The target was a bacterial protein of the YkgJ cysteine cluster family, and the binder was an antibody Fv. The site lay mostly on target loops and neighboring helices, where nonpolar patches sat among several arginines. Structures and effects on binding were all computed, and none was measured.

Target sequence: MKHTLCHRSELDDTRTWHRFHKGMCDECHACCCTMPVEVWLPDLIRMGLVDEFEAEGPAKQIAKRLTQARVVDQFNHASGVFILARRANGDCIYLTRDTRRCSIYEQRPQTCRNHPQKGPRPGFCAFRSKRTDTSPAED

Starting Fv: VH: QVQLQQWGAGLLKPSETLSLTCAVYGGSFSGYYWSWIRQPPGKGLEWIGEINHSGNTNYNPSLKSRVTMSVDTSKNQFSLKVSSVTAADTAVYFCARRGLYDRDFDVWGKGTTVTVSS VL: QSVLTQPPSASGTPGQRVSISCSGSSSISMAGFVWWYQQLPGTAPKLLIFENNNRPSGVPDRFSGSKSGTSASLAISGLRSEDEADYYCAALDVSIISWVFGTGTKVTVL

Predicted structure:
Amino acid sequence: MKHTLCHRSELDDTRTWHRFHKGMCDECHACCCTMPVEVWLPDLIRMGLVDEFEAEGPAKQIAKRLTQARVVDQFNHASGVFILARRANGDCIYLTRDTRRCSIYEQRPQTCRNHPQKGPRPGFCAFRSKRTDTSPAED
Amino acid sequence: QVQLQQWGAGLLKPSETLSLTCAVYGGSFSGYYWSWIRQPPGKGLEWIGEINHSGNTNYNPSLKSRVTMSVDTSKNQFSLKVSSVTAADTAVYFCARRGLYDRDFDVWGKGTTVTVSS
Amino acid sequence: QSVLTQPPSASGTPGQRVSISCSGSSSISMAGFVWWYQQLPGTAPKLLIFENNNRPSGVPDRFSGSKSGTSASLAISGLRSEDEADYYCAALDVSIISWVFGTGTKVTVL
Repeated sequence: MKHTLCHRSELDDTRTWHRFHKGMCDECHACCCTMPVEVWLPDLIRMGLVDEFEAEGPAKQIAKRLTQARVVDQFNHASGVFILARRANGDCIYLTRDTRRCSIYEQRPQTCRNHPQKGPRPGFCAFRSKRTDTSPAED
Repeated sequence: QVQLQQWGAGLLKPSETLSLTCAVYGGSFSGYYWSWIRQPPGKGLEWIGEINHSGNTNYNPSLKSRVTMSVDTSKNQFSLKVSSVTAADTAVYFCARRGLYDRDFDVWGKGTTVTVSS
Repeated sequence: QSVLTQPPSASGTPGQRVSISCSGSSSISMAGFVWWYQQLPGTAPKLLIFENNNRPSGVPDRFSGSKSGTSASLAISGLRSEDEADYYCAALDVSIISWVFGTGTKVTVL
């Protein structure tokens, strides 16, 4: 049985989301970091993953290199958007395993900066308390 | 339990080609990158390159012009060739497994000492 | 060519805390990760810390890692005689898909 706090049914149903307020993320399990994260070339430059000269070149080469480095999972040619890599358990590769805090917070993609003001339900997020009080008993 | 066993010629003359082979036992060959890492006497580790089961390679740019790696998936083996060796290529050569997701070098061979004499 | 710079040596007495730095802006990007390897005398390296601060199973919790910007650090608390070894940081240089090992630090237990 999987005992993750980030249930797919709740992530996919924004009616279950909580109204966002300042300071909320300090106590959050960061389930938003288990969702696909859209990343654009300016984000990759700010993150130090693409230099400005390379950014003027073929996006396919950038996508191939970053996929090989396990930084991105896919690139959409029609939109020009990359999807940030995730671990096998669904977590963003930059989510720290012990604290579940973003290890690149100051350089994070614009998508992450705009959340939850922009997103599937503006002003609401998939908040989940770091406590595990809903875990099944091992009885 | 995954184990790596490595072998190859340990004494070379300048200009010869170094050739080493590493065999993988007790585990899957696919789903990993297989690496060569060397350590000159009294010095640190230097990554040479890596190869996956499909033959895709990544090489250290400082060595790329002289390095060729290959795989034999039927034997679960991968090999390193370094051409035109000099005394600077004298080192202990390790093979190692690198995880695709975790990107860890988590299994290492015991090393093969290679000496390039004058 | 990328370089990860470490102090050549570090020392302490049993029970002390020893820290080893690792720096190299061209090899450790702001969004990069750092690994640490321990090499006991006469042996192959062993994974000690992965992805900045994570310990594999079997690695004592007195070993800890951290990363800030383009610099990383390994700390050994409660130093023991069996910690006498060479320690290497490592990072993937994403721009060229090349693994880079640090210059290495010999830890001596006095």

Binder residues carry H: for the heavy chain or L: for the light chain, and target residues have no prefix. Numbering is sequential along each chain.

The starting interface relied mainly on the light chain. L:Ala31 in CDR-L1 rested against Met47, Leu49 and Tyr94, with its backbone hydrogen-bonded to Tyr94 and to the Met47 backbone. L:Glu51 in CDR-L2 formed salt bridges with Arg87 and Arg97, and CDR-L3 covered Arg65, Gln68 and Ala69. Each variant was built on and compared with the template, meaning the best design up to that point.

The first change, L:F50W, made predicted binding weaker. The framework residue L:Phe50 had lain against Arg97, and with tryptophan there the complex could not be modelled reliably. The larger ring may have fitted poorly beside the arginine.

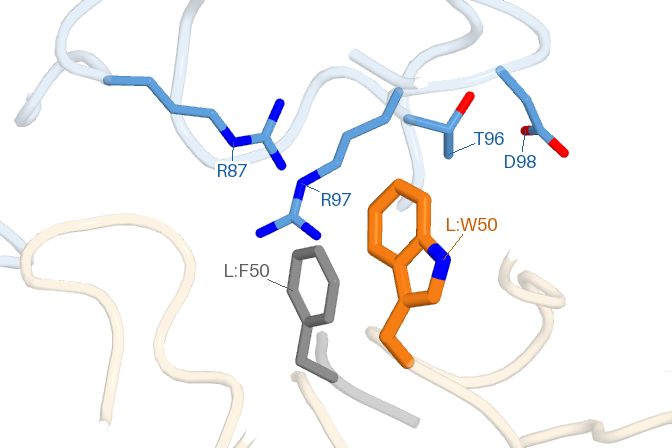
L:F50W is shown near Arg87, Thr96, Arg97 and Asp98, with the old side chain gray, the new one orange and target residues blue. Dashes in these pictures mark polar contacts in a single prediction; the discussion ignores those that don't recur across predictions.

With L:A31Y, computed binding went down sharply. The alanine methyl had nestled among Met47, Leu49 and Tyr94, whereas the tyrosine variant had no dependable placement. A phenol ring probably needed more room than such a close backbone approach allowed.

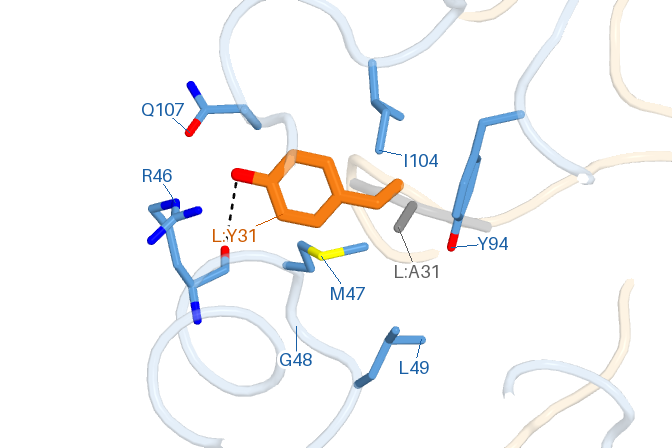
L:A31Y is shown with Met47, Leu49, Tyr94 and Ile104.

L:S29W, also in CDR-L1, was predicted to be deleterious. Serine had only grazed Met47, Gly48 and Leu49. An indole might have extended that contact, but the model was too uncertain to show one, and the cause of the loss remained unclear.

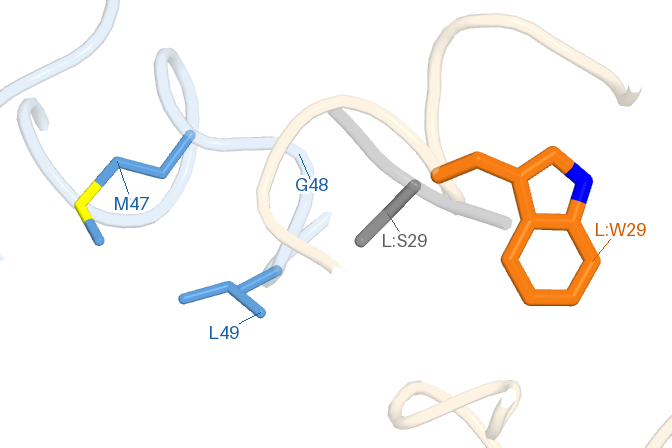
L:S29W is drawn beside Met47, Gly48 and Leu49.

L:A31G left predicted binding about the same, and the template kept alanine. Glycine gave up the side-chain packing but preserved the backbone hydrogen bonds to Met47 and Tyr94. Small gains elsewhere may have compensated: L:Met30 settled against Met47, L:Asn53 hydrogen-bonded to Thr96, and L:Asn54 did so to the Arg97 backbone.

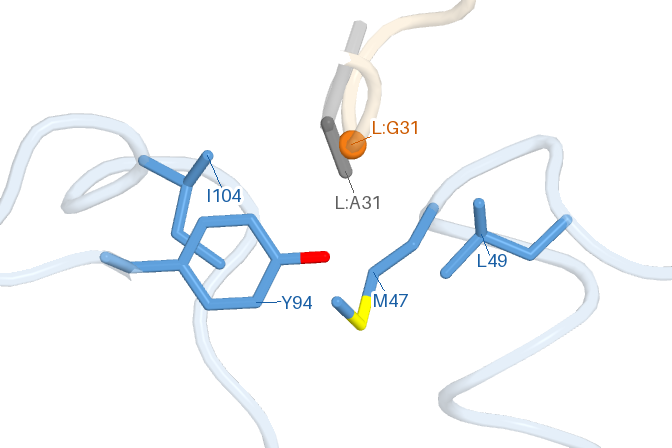
L:A31G appears among Met47, Leu49, Tyr94 and Ile104.

A variant combining H:Y33F and L:A31K had much weaker predicted binding. H:Tyr33 in CDR-H1 had been in marginal contact with Gln68, while L:Ala31 had been closely packed, and no trustworthy complex emerged after the changes. Crowding by the long, charged lysine seemed the likelier cause, although neither change was tested alone.

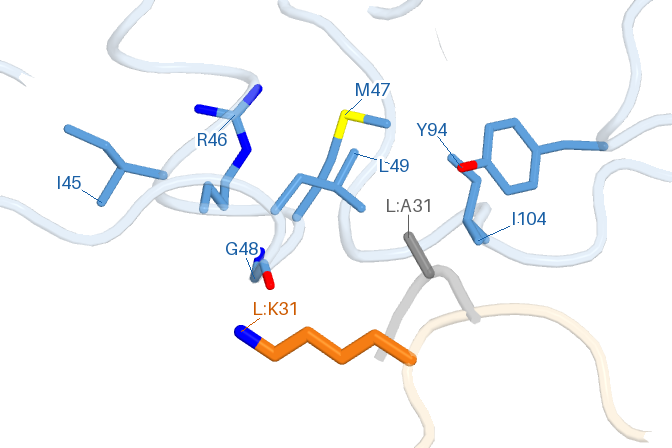
L:A31K is overlaid on the template pose near Met47, Leu49 and Tyr94.

Computed binding went down steeply with L:E51S. Glutamate had paired with Arg87 and Arg97, and a short, neutral serine could supply neither its reach nor its charge. The variant could not be placed with confidence, suggesting that those salt bridges helped anchor the Fv.

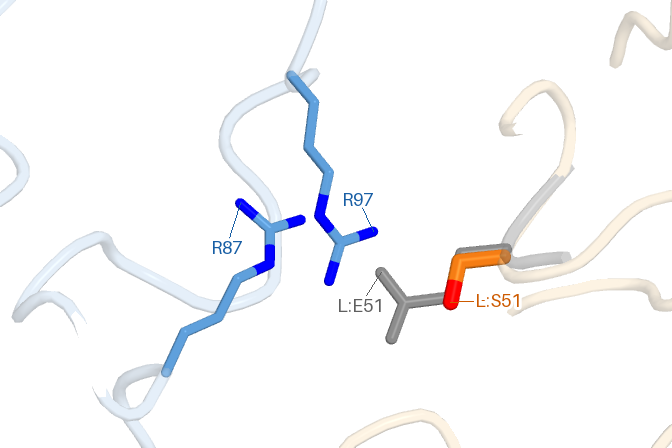
L:E51S is overlaid on the template pose with Arg87 and Arg97.

L:E51R, at the same position, was predicted to be strongly deleterious. It replaced the acidic partner of Arg87 and Arg97 with another positive charge. Repulsion was a plausible added cost, though there was no reliable structure to inspect.

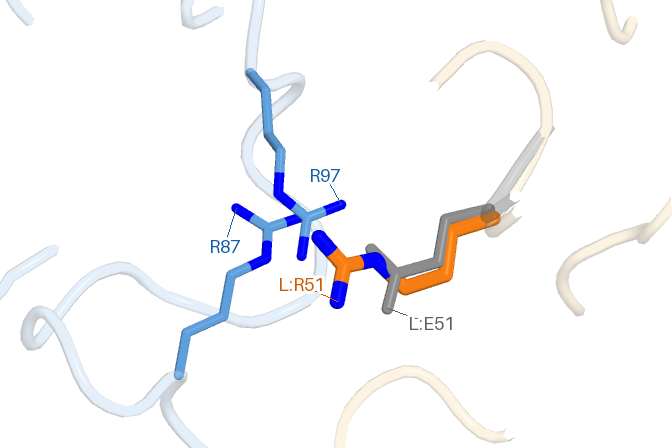
Arg87 and Arg97 are drawn with L:E51R laid onto the template pose.

In CDR-H3, H:D102Y made predicted binding far weaker. The aspartate had only brushed Arg97, so its direct contacts did not explain why the variant lacked a well-defined binding mode. Loss of negative charge near a basic patch, or the bulk of tyrosine, could have been responsible.

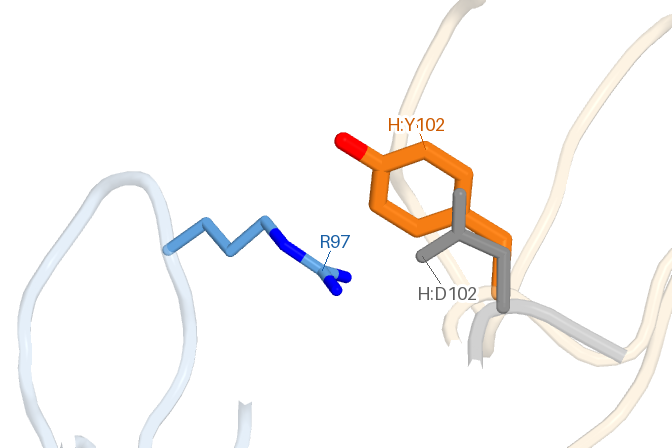
H:D102Y is superimposed on the template pose beside Arg97.

L:A31D sent computed binding down by a wide margin. The packing against Met47, Leu49 and Tyr94 gave way to an uncertain model, perhaps because a carboxylate is costly to bury among such side chains. Taken together, the variants at this position suggested room for only a very small, uncharged residue.

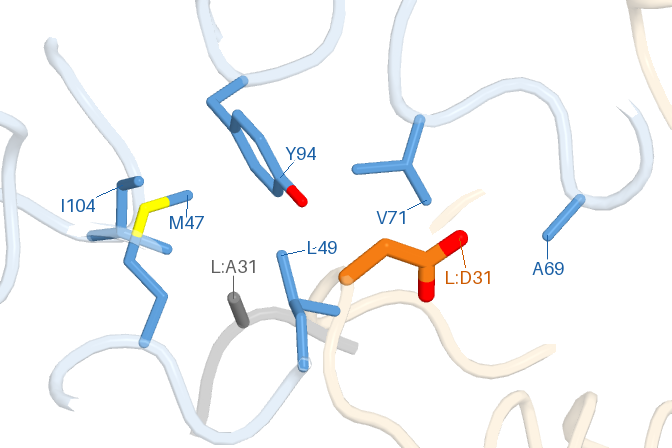
L:A31D is laid onto the template pose among Met47, Leu49, Val71 and Tyr94.

H:R103Q and L:M30R together were predicted to be beneficial, and both entered the template. L:Met30 had made only glancing contact with Met47, Ile104 and Gln107, whereas arginine hydrogen-bonded to the backbone of Ile45 and Arg46. In CDR-H3, H:Gln103 lost the arginine's hydrogen bond to the Ala69 backbone and stayed loosely near Ala69 and Arg70. Meanwhile, H:Asp102 gained a salt bridge to Arg87 and packing against Arg97, and H:Asp104 paired with Arg97. Removing a positive charge between these aspartates may have helped them engage, but the credit could not be divided between the changes.

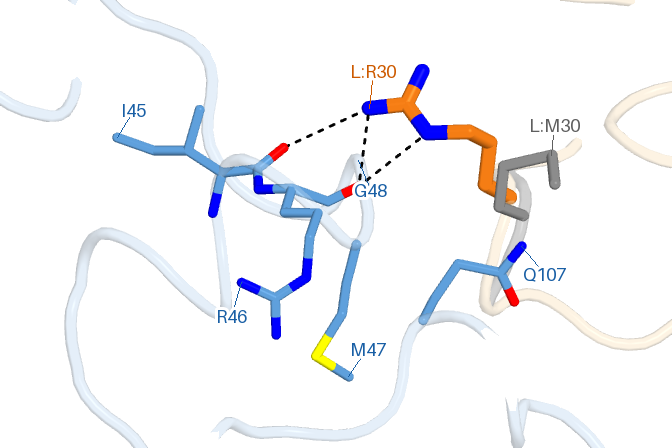
L:M30R is shown with Ile45, Arg46, Met47, Gly48 and Gln107.

Computed binding went up with L:I97V in CDR-L3, and the change was carried forward. In the current template, isoleucine had contacted Gln68 and Ala69. Valine met Arg65 as well, and L:Val94 gained packing against Leu49. Trimming a carbon while keeping a branched, nonpolar side chain apparently let the loop sit more snugly on the helix.

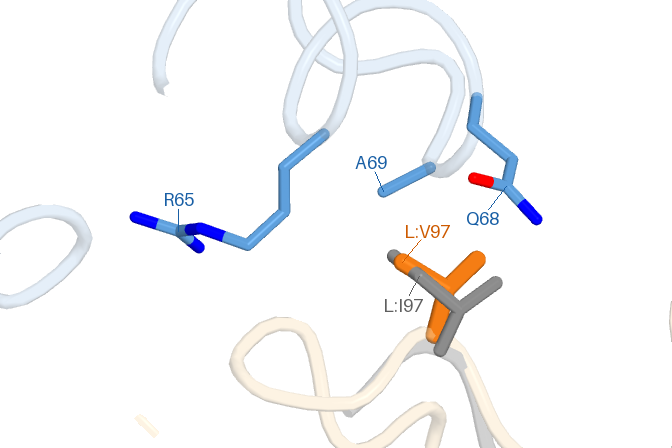
L:I97V is drawn against Arg65, Gln68 and Ala69.

Pairing L:E51V with L:N54D in CDR-L2 gave much weaker predicted binding. Valine lost the salt bridges to Arg87 and Arg97, retaining only a faint contact with Arg87. L:Asp54 leaned on Arg97, where asparagine had skimmed Thr96 and Asp98. Elsewhere, H:Asp104 lost its salt bridge to Arg97, H:Asp102 its packing there, and L:Val94 its packing against Leu49. New contacts from H:Gln103 to Arg70 and from the L:Ala31 backbone to Tyr94 did not make up the difference. The earlier L:Glu51 variants pointed to the missing glutamate, without excluding a cost from L:N54D.

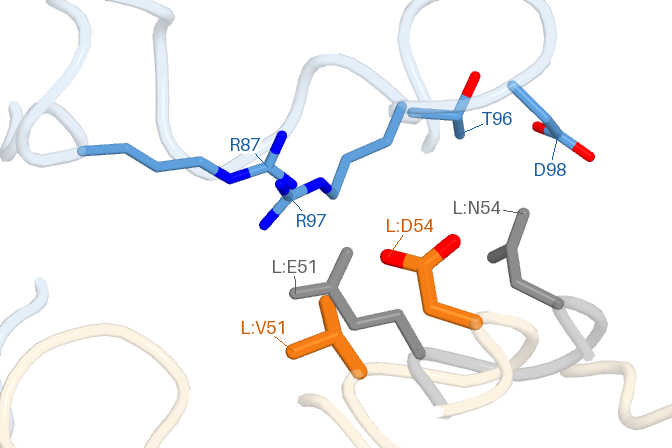
L:E51V and L:N54D are shown with Arg87, Thr96, Arg97 and Asp98.

H:N58T in CDR-H2 was predicted to be neutral and was not kept. Asparagine had scarcely reached Gln68, and threonine made no consistent target contact, as would suit a position at the rim of the interface.

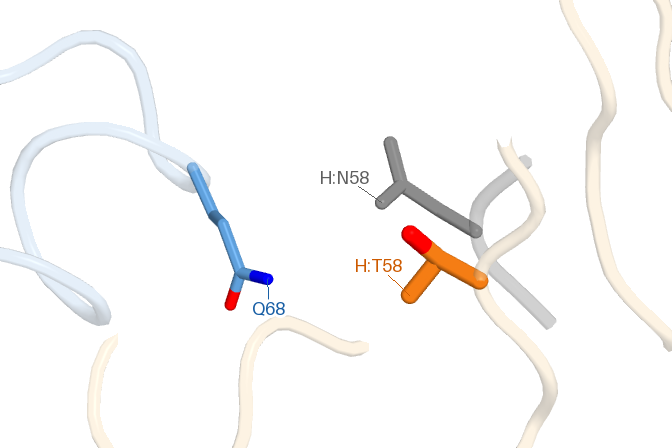
H:N58T is shown near Gln68.

With L:V97Q, predicted binding became far weaker. Valine had fitted against Arg65, Gln68 and Ala69, but the glutamine variant found no convincing orientation. A longer, polar side chain was probably ill suited to a close contact with the Ala69 methyl and the aliphatic parts of its neighbors.

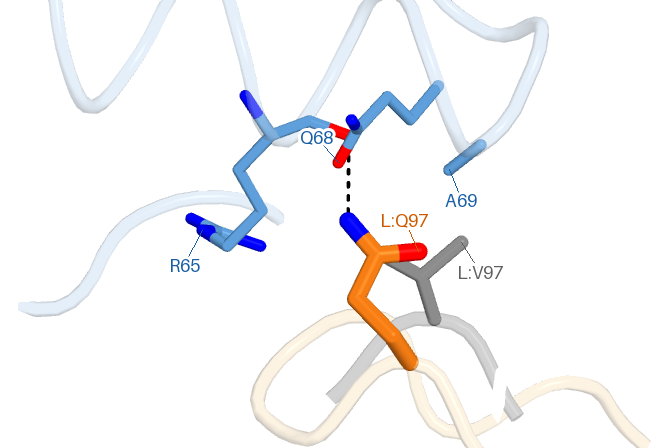
L:V97Q appears beside Arg65, Gln68 and Ala69.

L:S95W, in the same loop, made predicted binding stronger and joined the template. Serine had lightly touched Arg65, while tryptophan spread across Leu49, Val50, Asp51 and Arg65. The broad indole likely helped by covering surface that serine could not reach.

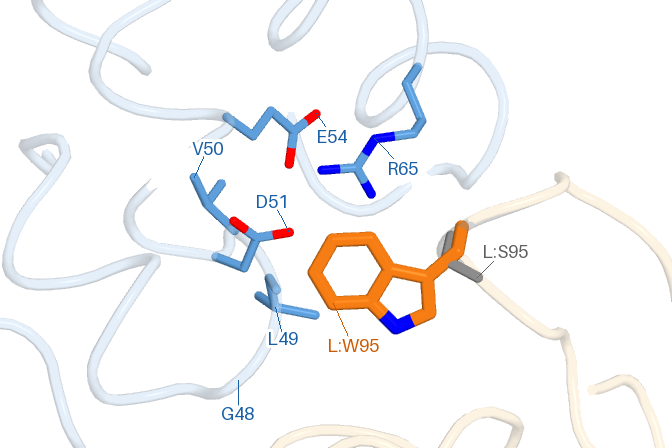
L:S95W is drawn with Leu49, Val50, Asp51, Glu54 and Arg65.

Computed binding held roughly steady when H:Y101F was combined with L:R30S, so neither was adopted. In CDR-H3, phenylalanine kept the tyrosine's packing against Arg70, Arg87 and Ala88. L:Ser30 hydrogen-bonded to the Met47 backbone in place of arginine's bonds to Ile45 and Arg46. Each replacement seemed to preserve the type of contact, although opposing effects could have cancelled.

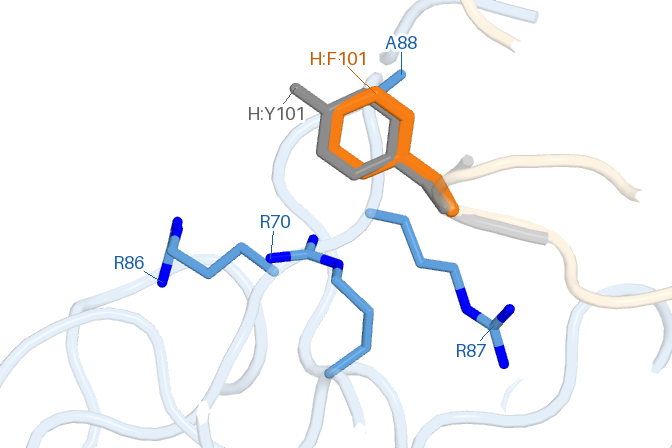
H:Y101F is shown among Arg70, Arg86, Arg87 and Ala88.

H:R98L in CDR-H3 was predicted to be beneficial and was retained. Arginine had made no persistent target contact, and leucine itself only just reached Arg70. Around it, however, H:Tyr33 came to rest on Arg70, H:Glu50 formed a salt bridge with it, and the H:Leu100 backbone hydrogen-bonded to it, while H:Tyr101 lost its packing against Ala88. The benefit looked indirect: removing a nearby positive charge may have let Arg70 settle into the heavy chain.

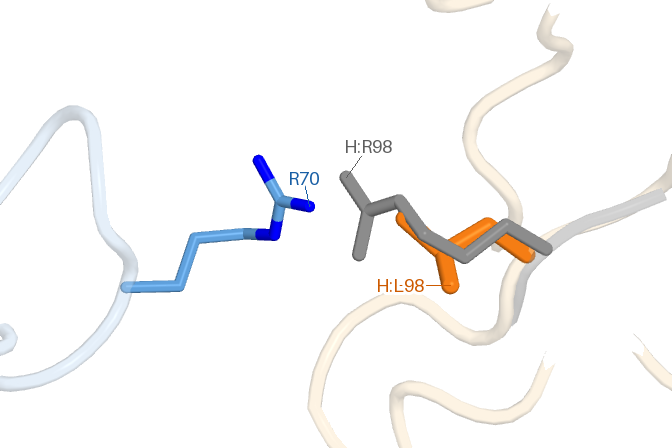
H:R98L is drawn with Arg70.

The best design carried H:R98L, H:R103Q, L:M30R, L:S95W and L:I97V. Its predicted binding was much stronger than that of the starting Fv, and its interface was modelled with confidence.

Final Fv: VH: QVQLQQWGAGLLKPSETLSLTCAVYGGSFSGYYWSWIRQPPGKGLEWIGEINHSGNTNYNPSLKSRVTMSVDTSKNQFSLKVSSVTAADTAVYFCARLGLYDQDFDVWGKGTTVTVSS VL: QSVLTQPPSASGTPGQRVSISCSGSSSISRAGFVWWYQQLPGTAPKLLIFENNNRPSGVPDRFSGSKSGTSASLAISGLRSEDEADYYCAALDVWIVSWVFGTGTKVTVL

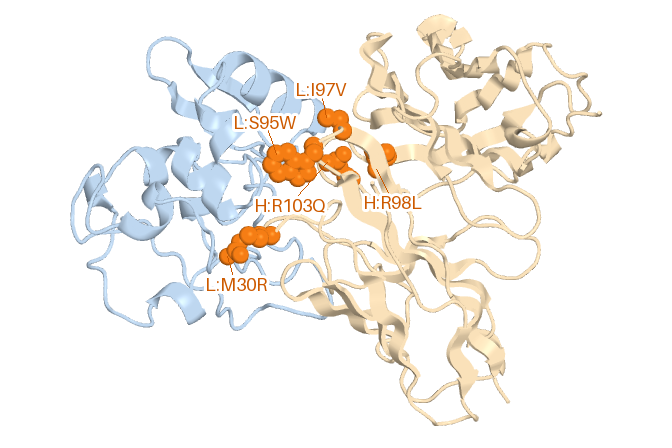
The whole final complex is shown with the target pale blue, the binder pale orange and the side chains that differ from the start as orange spheres.

Overall, the predictions favored acidic partners for the target's arginines: L:Glu51 and H:Asp102 for Arg87 and Arg97, H:Asp104 for Arg97, and H:Glu50 for Arg70. Nearby, they favored an uncharged residue at H:98 and possibly at H:103, which was changed only as part of a pair. Packing came from an aromatic ring at H:101, phenylalanine at L:50, a broad tryptophan at L:95 and a compact, nonpolar valine at L:97. In CDR-L1, alanine or glycine at L:31 allowed backbone pairing with Met47, and a hydrogen-bond donor at L:30 appeared to suit the adjacent target backbone. The predictions disfavored bulk or charge at L:31, loss of the acid at L:51, tyrosine at H:102, glutamine at L:97, and tryptophan at L:29 or L:50.